User: A tryptophan sits on a helix within an acid-rich site of a bacterial HicB-like antitoxin domain protein. What makes an antibody Fv suit this target?

Target: MGWVDLKYPYKIETLSEEEGGGFLITYPDLPGCISDGDTIEEAIAMGEDARRAWIETRLEQGLEVPMPFSGANYSR

Starting Fv: VH: QVQLVQSGAEVKKPGSSVKVSCKASGYIFRLEIAHWVRQAPGQGLEWIGWIILYYGYTEYNEKFKGKATITADESTNTAYMELSSLRSEDTAVYYCARRIMRLNKVYWGQGTLVTVSS VL: DIQMTQSPSTLSASVGDRVTITCRSSQSLVNSNGINYLEWYQQKPGKAPKLLIYKASNLQSGVPARFSGSGSGTEFTLTISSLQPDDFATYYCFQNYRFTSTFGQGTKVEVK

Predicted complex (target, then binder):
């Protein structure tokens, strides 16, 4: 089982006109793994692409990858 | 209209540290990013790192990891860049550039000259 | 970190010339939606850089139509169709893909 196969929780939020509109996706357990899209579906697709890249980069650097629900940016 | 004001020029001795500030008016948007960029005399632009001000997320040019520290103070709408263990090669103009990730507008500060000499 | 290589480093030109500057990246800058995270900046001595082109080919508001950008993936071009006196400056490509950013080393366009 590889790290990129794990399911990480994410948040989808709308963006205001001043923010450029569309949708924001963030991954609470993966600090700096953030993306966006014009639609919810695009934001999820771009987010999952960003999540894979985030994990791959940290593994290439020999850094620890947080587990899902580890609480790196976990908030209520 | 957004205006970025950086802290004033500094003259530093080798081995010391410098902290440059970059303040904007208004409030910080969730996707607002501050980049730090330097330019040594007669040289090209060199990217140092960025911060997403609202979240505090940072990334650095590998060259500056362990040397630069980028932070933000949301309450004062200010980004900071601290450079440690200064050497003469760190003499440069340091720019902040702020943008919102989904927008194509980029705002640049006026630049801060940091001179490192004995 | 992604390496960015510009050519030429210096270019001598006359008003009216067509100017072409290239930029190569060590890895692809295109995402799965076909968006290229490549920008072009203009800088004059003593001034902060100015954004000309974003997402490889989109002209920033207020930039003259003689400027254009092209390319995808790892190779990109800035073109000035007819050089004007205001265009003598240094030009930088800039990648802003994923987690880090990188400037090319710059191309100085100077009077012939």
């Amino acid at each position: 089982m590889g790290w990129v196969d794990l399911k990480y929780p994410y948040k989808i939020e709308t963006l205001s006109e001043e923010e450029g509109g569309g949708f924001l996706i963030t991954y609470p357990d993966l600090p700096g793994c953030i993306s966006d899209g014009d639609t919810i579906e695009e934001a999820i697709a771009m987010g999952e692409d960003a999540r894979r890249a985030w994990i791959e980069t940290r593994l290439e650097q020999g850094l620890e990858v947080p587990m899902p629900f580890s609480g790196a940016n976990y908030s209520r | 209209q957004v205006q970025l004001v950086q802290s004033g020029a500094e003259v530093k001795k080798p081995g010391s540290s410098v902290k440059v500030s970059c303040k904007a008016s208004g409030y910080i948007f969730r996707l607002e990013i501050a980049h730090w960029v330097r330019q040594a005399p007669g040289q090209g632009l060199e990217w140092i790192g960025w911060i997403i001000l609202y979240y505090g997320y940072t990334e650095y040019n590998e060259k500056f990891k362990g040397k630069a520290t980028i932070t933000a103070d949301e309450s004062t709408n200010t980004a900071y860049m601290e450079l440690s263990s200064l050497r003469s090669e760190d003499t440069a103009v340091y720019y902040c550039a702020r943008r919102i990730m989904r927008l194509n507008k980029v705002y640049w500060g006026q630049g801060t000259l940091v001179t490192v000499s004995s | 970190d992604i390496q960015m290589t510009q050519s030429p480093s210096t270019l001598s030109a006359s008003v009216g010339d067509r100017v072409t500057i290239t930029c190569r990246s060590s890895q692809s800058l295109v995402n799965s939606n076909g968006i290229n995270y490549l920008e072009w900046y203009q800088q004059k001595p003593g001034k902060a850089p100015k954004l000309l082109i974003y997402k490889a080919s989109n002209l920033q508001s207020g930039v003259p139509a003689r400027f254009s950008g092209s390319g995808s993936g790892t190779e990109f071009t800035l073109t000035i169709s007819s050089l004007q006196p205001d265009d003598f400056a240094t030009y930088y490509c800039f990648q802003n893909y994923r987690f880090t950013s990188t400037f090319g080393q710059g191309t100085k366009v100077e009077v012939k």

Reply: Comparing each variant with the incumbent, the best design so far, offers clues. All structures and changes in binding here are computed; none is measured. Numbering runs sequentially along each chain rather than by an antibody scheme.

User: What does heavy-chain I33Y do in CDR-H1?

Reply: Predicted affinity increases, and this variant becomes the incumbent. Neither isoleucine nor tyrosine touches the target consistently here, so contacts leave the gain unexplained.

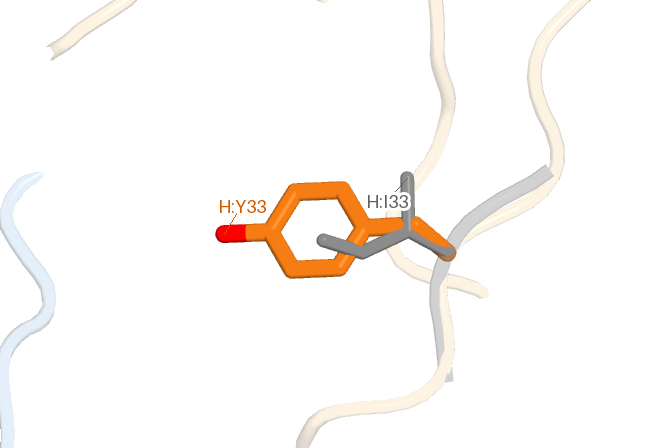
Heavy-chain I33Y has no target residue near enough to draw; close-ups show old side chains gray, new ones orange and target residues blue. Here and below, any dashes link polar atoms that lie close in one sampled model; some don't hold up in repeat predictions, and the text doesn't count them.

User: And light-chain F99T, in CDR-L3?

Reply: It scores below the incumbent. The phenylalanine rests against target Ala53 and Trp54, and the smaller threonine loses both, probably leaving that hydrophobic patch uncovered.

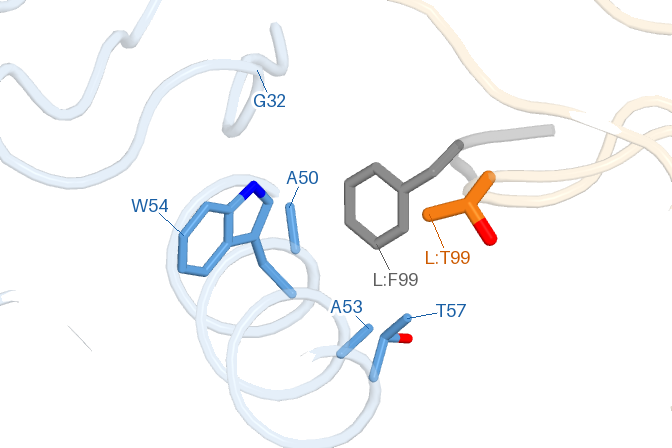
Light-chain F99T with target Ala53, Trp54 and Thr57.

User: What about heavy-chain R30K and L31Y in CDR-H1, with Y57F in CDR-H2?

Reply: Predicted affinity decreases sharply. In the incumbent, Arg30 forms salt bridges with target Glu13 and Glu19, Leu31 meets target Leu15 and Leu24, and Tyr57 covers target Pro31 and Gly32. The variant cannot be placed reliably, so no single cause emerges.

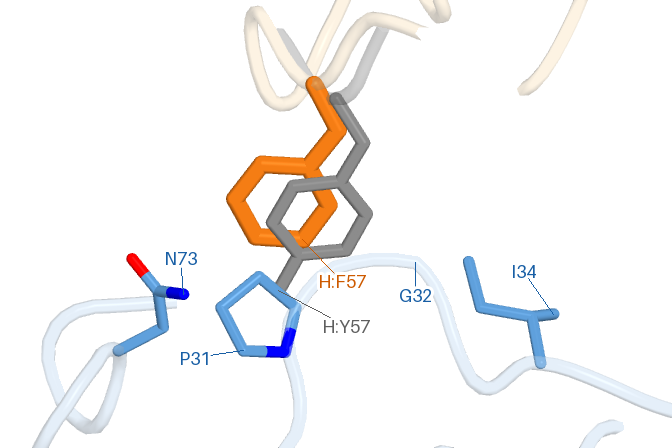
Heavy-chain Y57F, overlaid on the incumbent's pose, with target Pro31, Gly32, Ile34 and Asn73.

User: How do heavy-chain F29W, Y55F, Y57F and L103S fare, across that chain's CDRs?

Reply: They make a poorer predicted binder. Trp29 loses hold of target Glu18 and Glu19, and Ser103 of target Glu19 and Gly20. Both new phenylalanines still meet target Ile34, but contacts with target Asn73 and Arg76 go. Any of these losses could contribute.

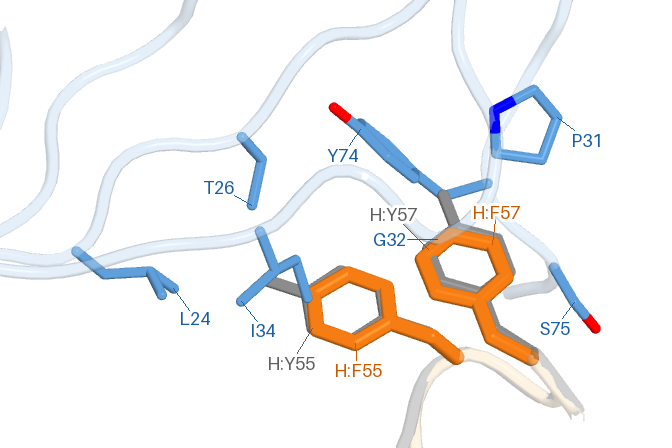
Heavy-chain Y57F and Y55F with target Pro31, Gly32, Ile34 and Tyr74.

User: Does light-chain Y37F, in CDR-L1, matter?

Reply: It is predicted to be tolerated, and the incumbent stays. Neither ring steadily engages the target, so the hydroxyl seems dispensable.

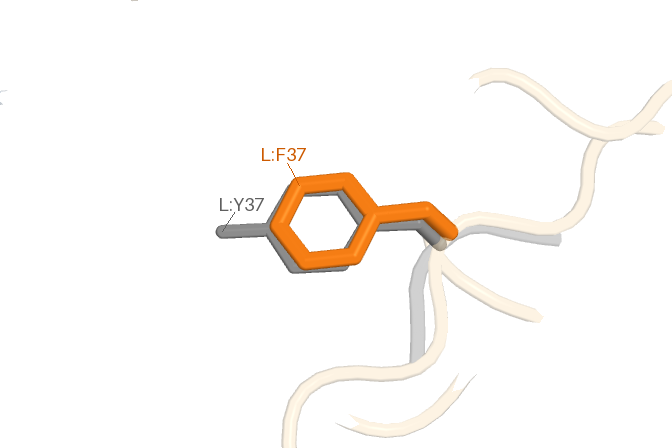
Light-chain Y37F, with no target residue close enough to show.

User: What happens with heavy-chain R30Y?

Reply: It scores about level with the incumbent, which remains. The salt bridges disappear, but tyrosine hydrogen-bonds to target Glu13, lies against target Leu15 and Leu24, and bonds to target Glu19 through its own backbone. These contacts plausibly compensate for the lost charge.

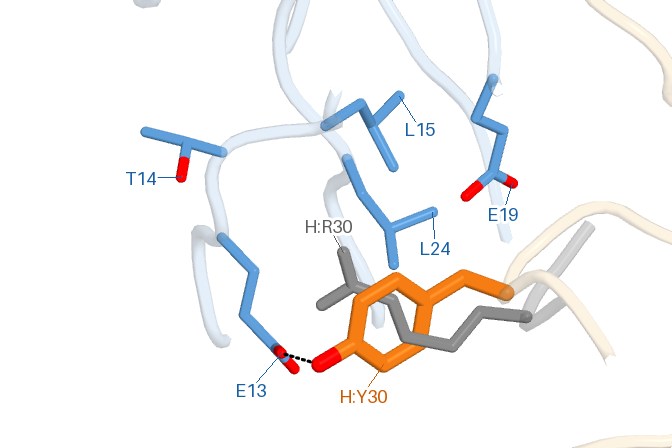
Heavy-chain R30Y with target Glu13, Leu15, Glu19 and Leu24.

User: Consider heavy-chain R30V, Y57L and R102Y with light-chain N33E.

Reply: The set is predicted to be severely damaging, and its placement is uncertain. It removes both Arg30 and CDR-H3's Arg102, which pairs with target Asp36 and Asp38. It also puts an acid where CDR-L1's Asn33 hydrogen-bonds to target Glu42. Charge mismatch is plausible but unproven.

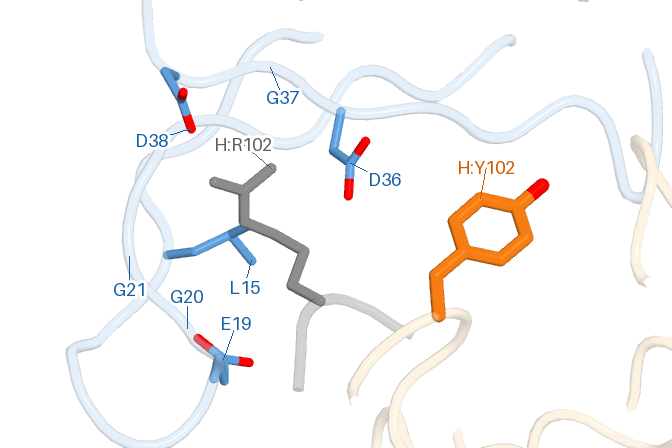
Heavy-chain R102Y, superimposed on the incumbent's pose, with target Gly20, Gly21, Asp36 and Asp38.

User: And heavy-chain Y55D and Y57L with light-chain N33D?

Reply: This variant is far inferior by the score and yields no trustworthy model of the complex. It removes the CDR-H2 rings that cover target Ile34 and adds negative charge against an acidic site; either could hurt.

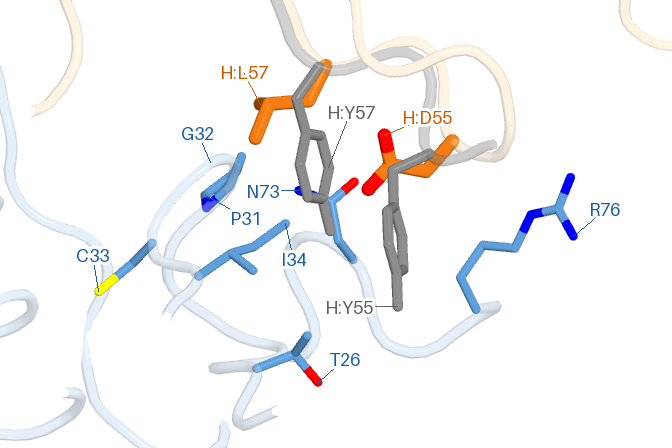
Heavy-chain Y57L and Y55D, laid onto the incumbent's pose, with target Pro31, Gly32, Ile34 and Arg76.

User: What does heavy-chain Y55S do alone?

Reply: It makes a much poorer predicted binder. Serine loses the tyrosine's contacts with target Ile34 and Arg76. Heavy-chain Tyr54 also releases that arginine, and Tyr57 that isoleucine, suggesting the ring supports its whole loop.

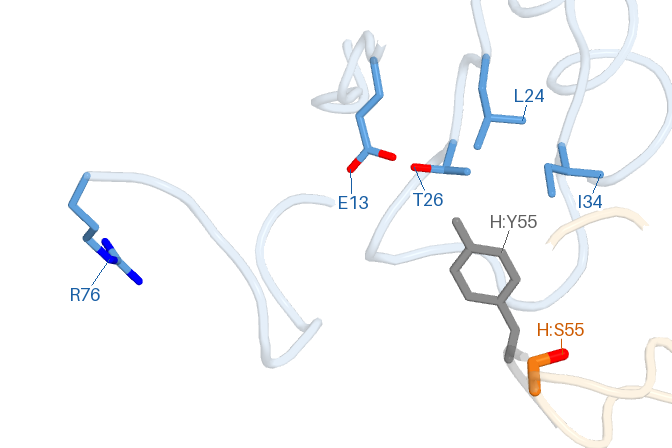
Heavy-chain Y55S with target Thr26, Ile34 and Arg76.

User: And heavy-chain Y55R?

Reply: Predicted affinity decreases. Arginine only grazes target Ser75 and Arg76, while heavy-chain Tyr54 trades target Arg76 for Thr26 and Ile34. Length apparently cannot replace the ring, and like charges may repel.

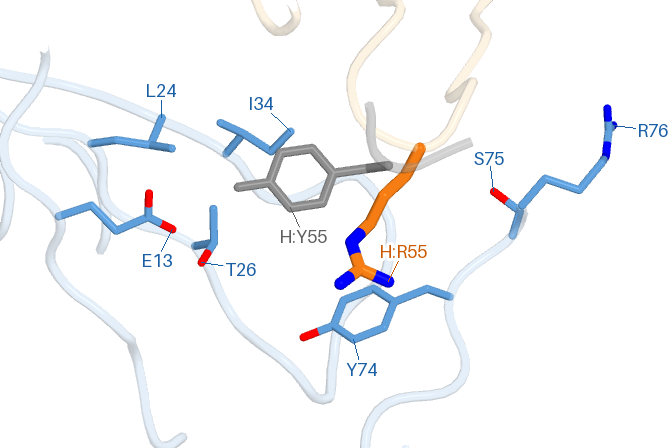
Heavy-chain Y55R with target Ile34, Ser75 and Arg76.

User: How about light-chain N33Q, Y37F, F99T and S101N together?

Reply: The combination is superior by the score and becomes the incumbent. Gln33 gives up the bond to target Glu42 but lies against target Ala45 and Met46. Phe37 brushes that methionine, Thr99 meets target Trp54, and Asn101 in CDR-L3 makes no lasting contact. Hydrogen bonds appear from heavy-chain Glu62 to target Gln61 and light-chain Gln27 to target Glu60. F99T alone scores below its parent, so context seems to matter, but no substitution can take sole credit.

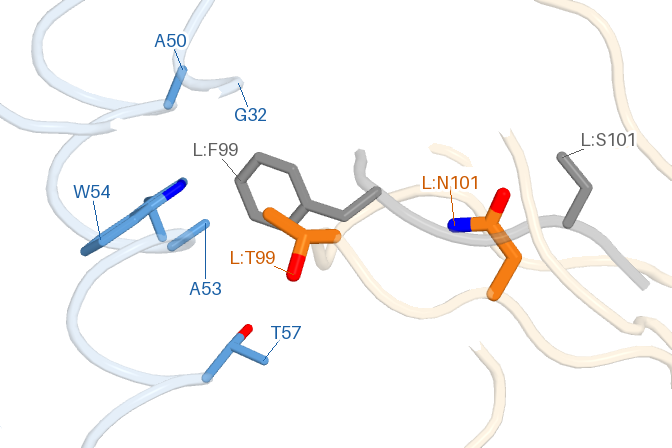
Light-chain F99T and S101N with target Ala53, Trp54 and Thr57.

User: What of heavy-chain F29R and R30N with light-chain F37S and T99L?

Reply: They score below the incumbent. Arg29 only skims target Glu18 and Glu19, Asn30 replaces salt bridges with a hydrogen bond to target Glu19, and Ser37 leaves target Met46. Leu99 adds target Thr57, but the losses presumably outweigh the gains.

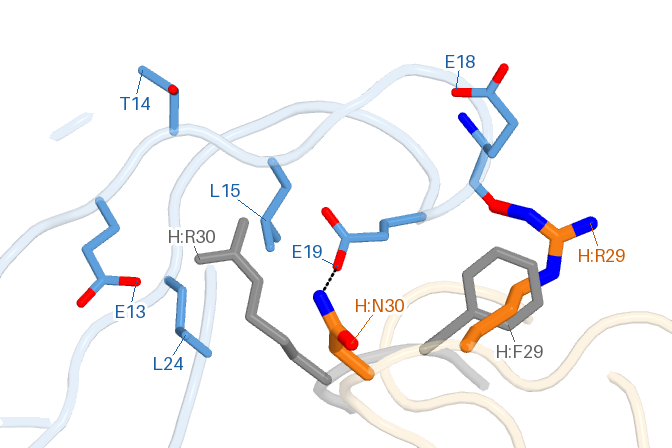
Heavy-chain R30N and F29R with target Glu13, Glu18 and Glu19.

User: Does light-chain S32R, in CDR-L1, change anything?

Reply: Predicted affinity is essentially unchanged, so the incumbent stands. The backbone hydrogen bond to target Asp49 survives, while serine's side-chain bond goes. Arginine leans against target Asp49 and Arg52, where repulsion from the latter may cancel the added packing.

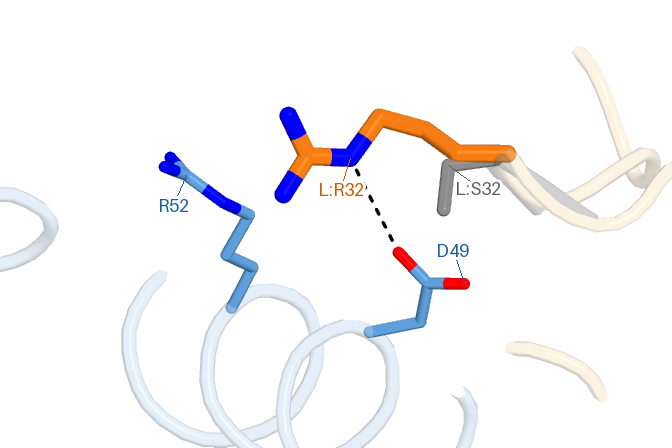
Light-chain S32R with target Asp49 and Arg52.

User: And heavy-chain R30N with light-chain Q33M and Y97W?

Reply: This variant scores far below the incumbent, and the binder shifts position. Asn30 forms no salt bridges, Met33 exchanges target Met46 for Glu42, and Trp97 in CDR-L3 loses a slight touch on target Ala53. Heavy-chain Arg102 also releases target Gly20. R30N is a suspect, though never tested alone.

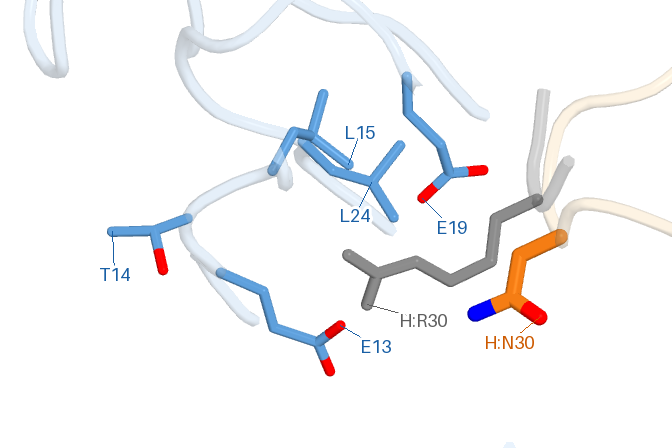
Heavy-chain R30N with target Glu13, Thr14, Glu19 and Leu24.

User: What about heavy-chain F29S and K105I with light-chain N96G?

Reply: Together they are predicted to be advantageous, giving a new incumbent. Ser29 retains just a trace of the phenylalanine's contact with target Glu18 and Glu19, while the other two, in CDR-H3 and CDR-L3, touch nothing steadily before or after. Heavy-chain Arg30 gains a backbone bond to target Glu19, and Arg102 adds packing against target Asp38, though Tyr55 leaves target Ile34. The benefit may come indirectly, through loop shape.

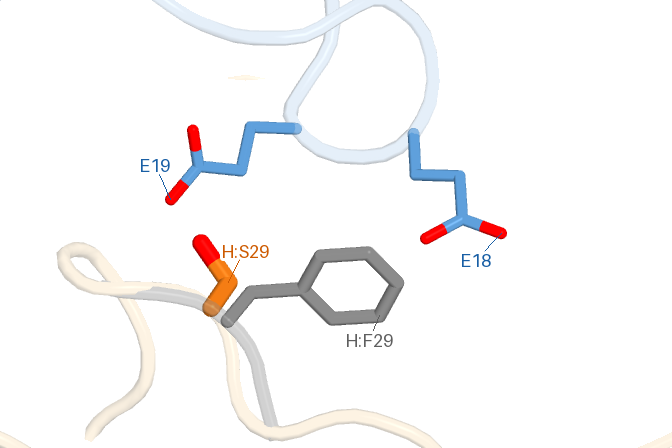
Heavy-chain F29S with target Glu18 and Glu19.

User: How does heavy-chain Y57L fare alone?

Reply: It is a poorer predicted binder. Leucine keeps target Pro31 but loses Gly32, and heavy-chain Leu31 and Ile52 lose contacts nearby. A flat ring probably fits this proline-glycine loop better than a branched chain.

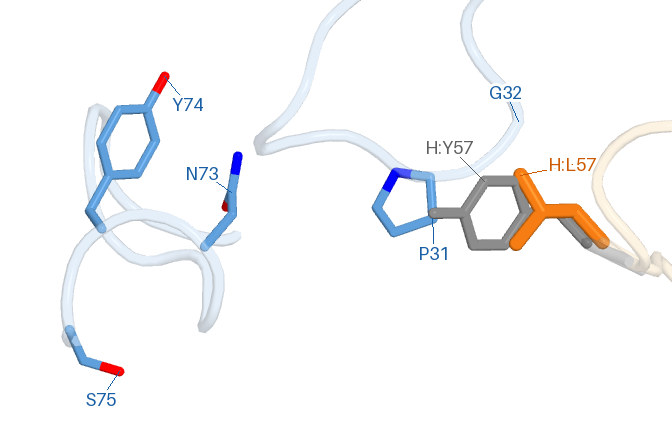
Heavy-chain Y57L with target Pro31, Gly32 and Asn73.

User: Which design is best overall?

Reply: The incumbent carrying heavy-chain F29S, I33Y and K105I with light-chain N33Q, Y37F, N96G, F99T and S101N. It scores far above the start, with a confidently modelled interface.

Final Fv: VH: QVQLVQSGAEVKKPGSSVKVSCKASGYISRLEYAHWVRQAPGQGLEWIGWIILYYGYTEYNEKFKGKATITADESTNTAYMELSSLRSEDTAVYYCARRIMRLNIVYWGQGTLVTVSS VL: DIQMTQSPSTLSASVGDRVTITCRSSQSLVNSQGINFLEWYQQKPGKAPKLLIYKASNLQSGVPARFSGSGSGTEFTLTISSLQPDDFATYYCFQGYRTTNTFGQGTKVEVK

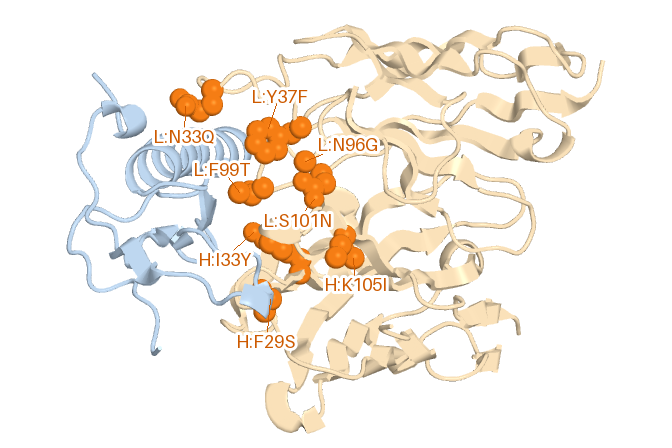
The final complex, with the target pale blue, the binder pale orange and side chains differing from the start as orange spheres.

User: So what does this target want?

Reply: The predictions favor positive charge facing its acids: heavy-chain Arg102 at target Asp36 and Asp38, light-chain Arg98 at target Glu56 and Glu60, and heavy-chain Arg30 at target Glu13 and Glu19. Neither of the first two is varied alone, and tyrosine can stand in for Arg30.

They also favor hydrophobic cover around target Leu24 and Ile34, supplied by heavy-chain Leu31, Tyr33 and Ile52, and tyrosines at heavy-chain 55 and 57, although Tyr55 ends without a steady contact. Along the target's helix, light-chain Asn31 and Ser32 hydrogen-bond to target Asp49, Gln33 covers target Met46, and Thr99 meets target Trp54.

They argue against serine or arginine at heavy-chain 55, leucine at heavy-chain 57, and threonine at light-chain 99 without its accompanying substitutions. Less certainly, since the evidence comes from combinations, they disfavor asparagine at heavy-chain 30 and acids at light-chain 33.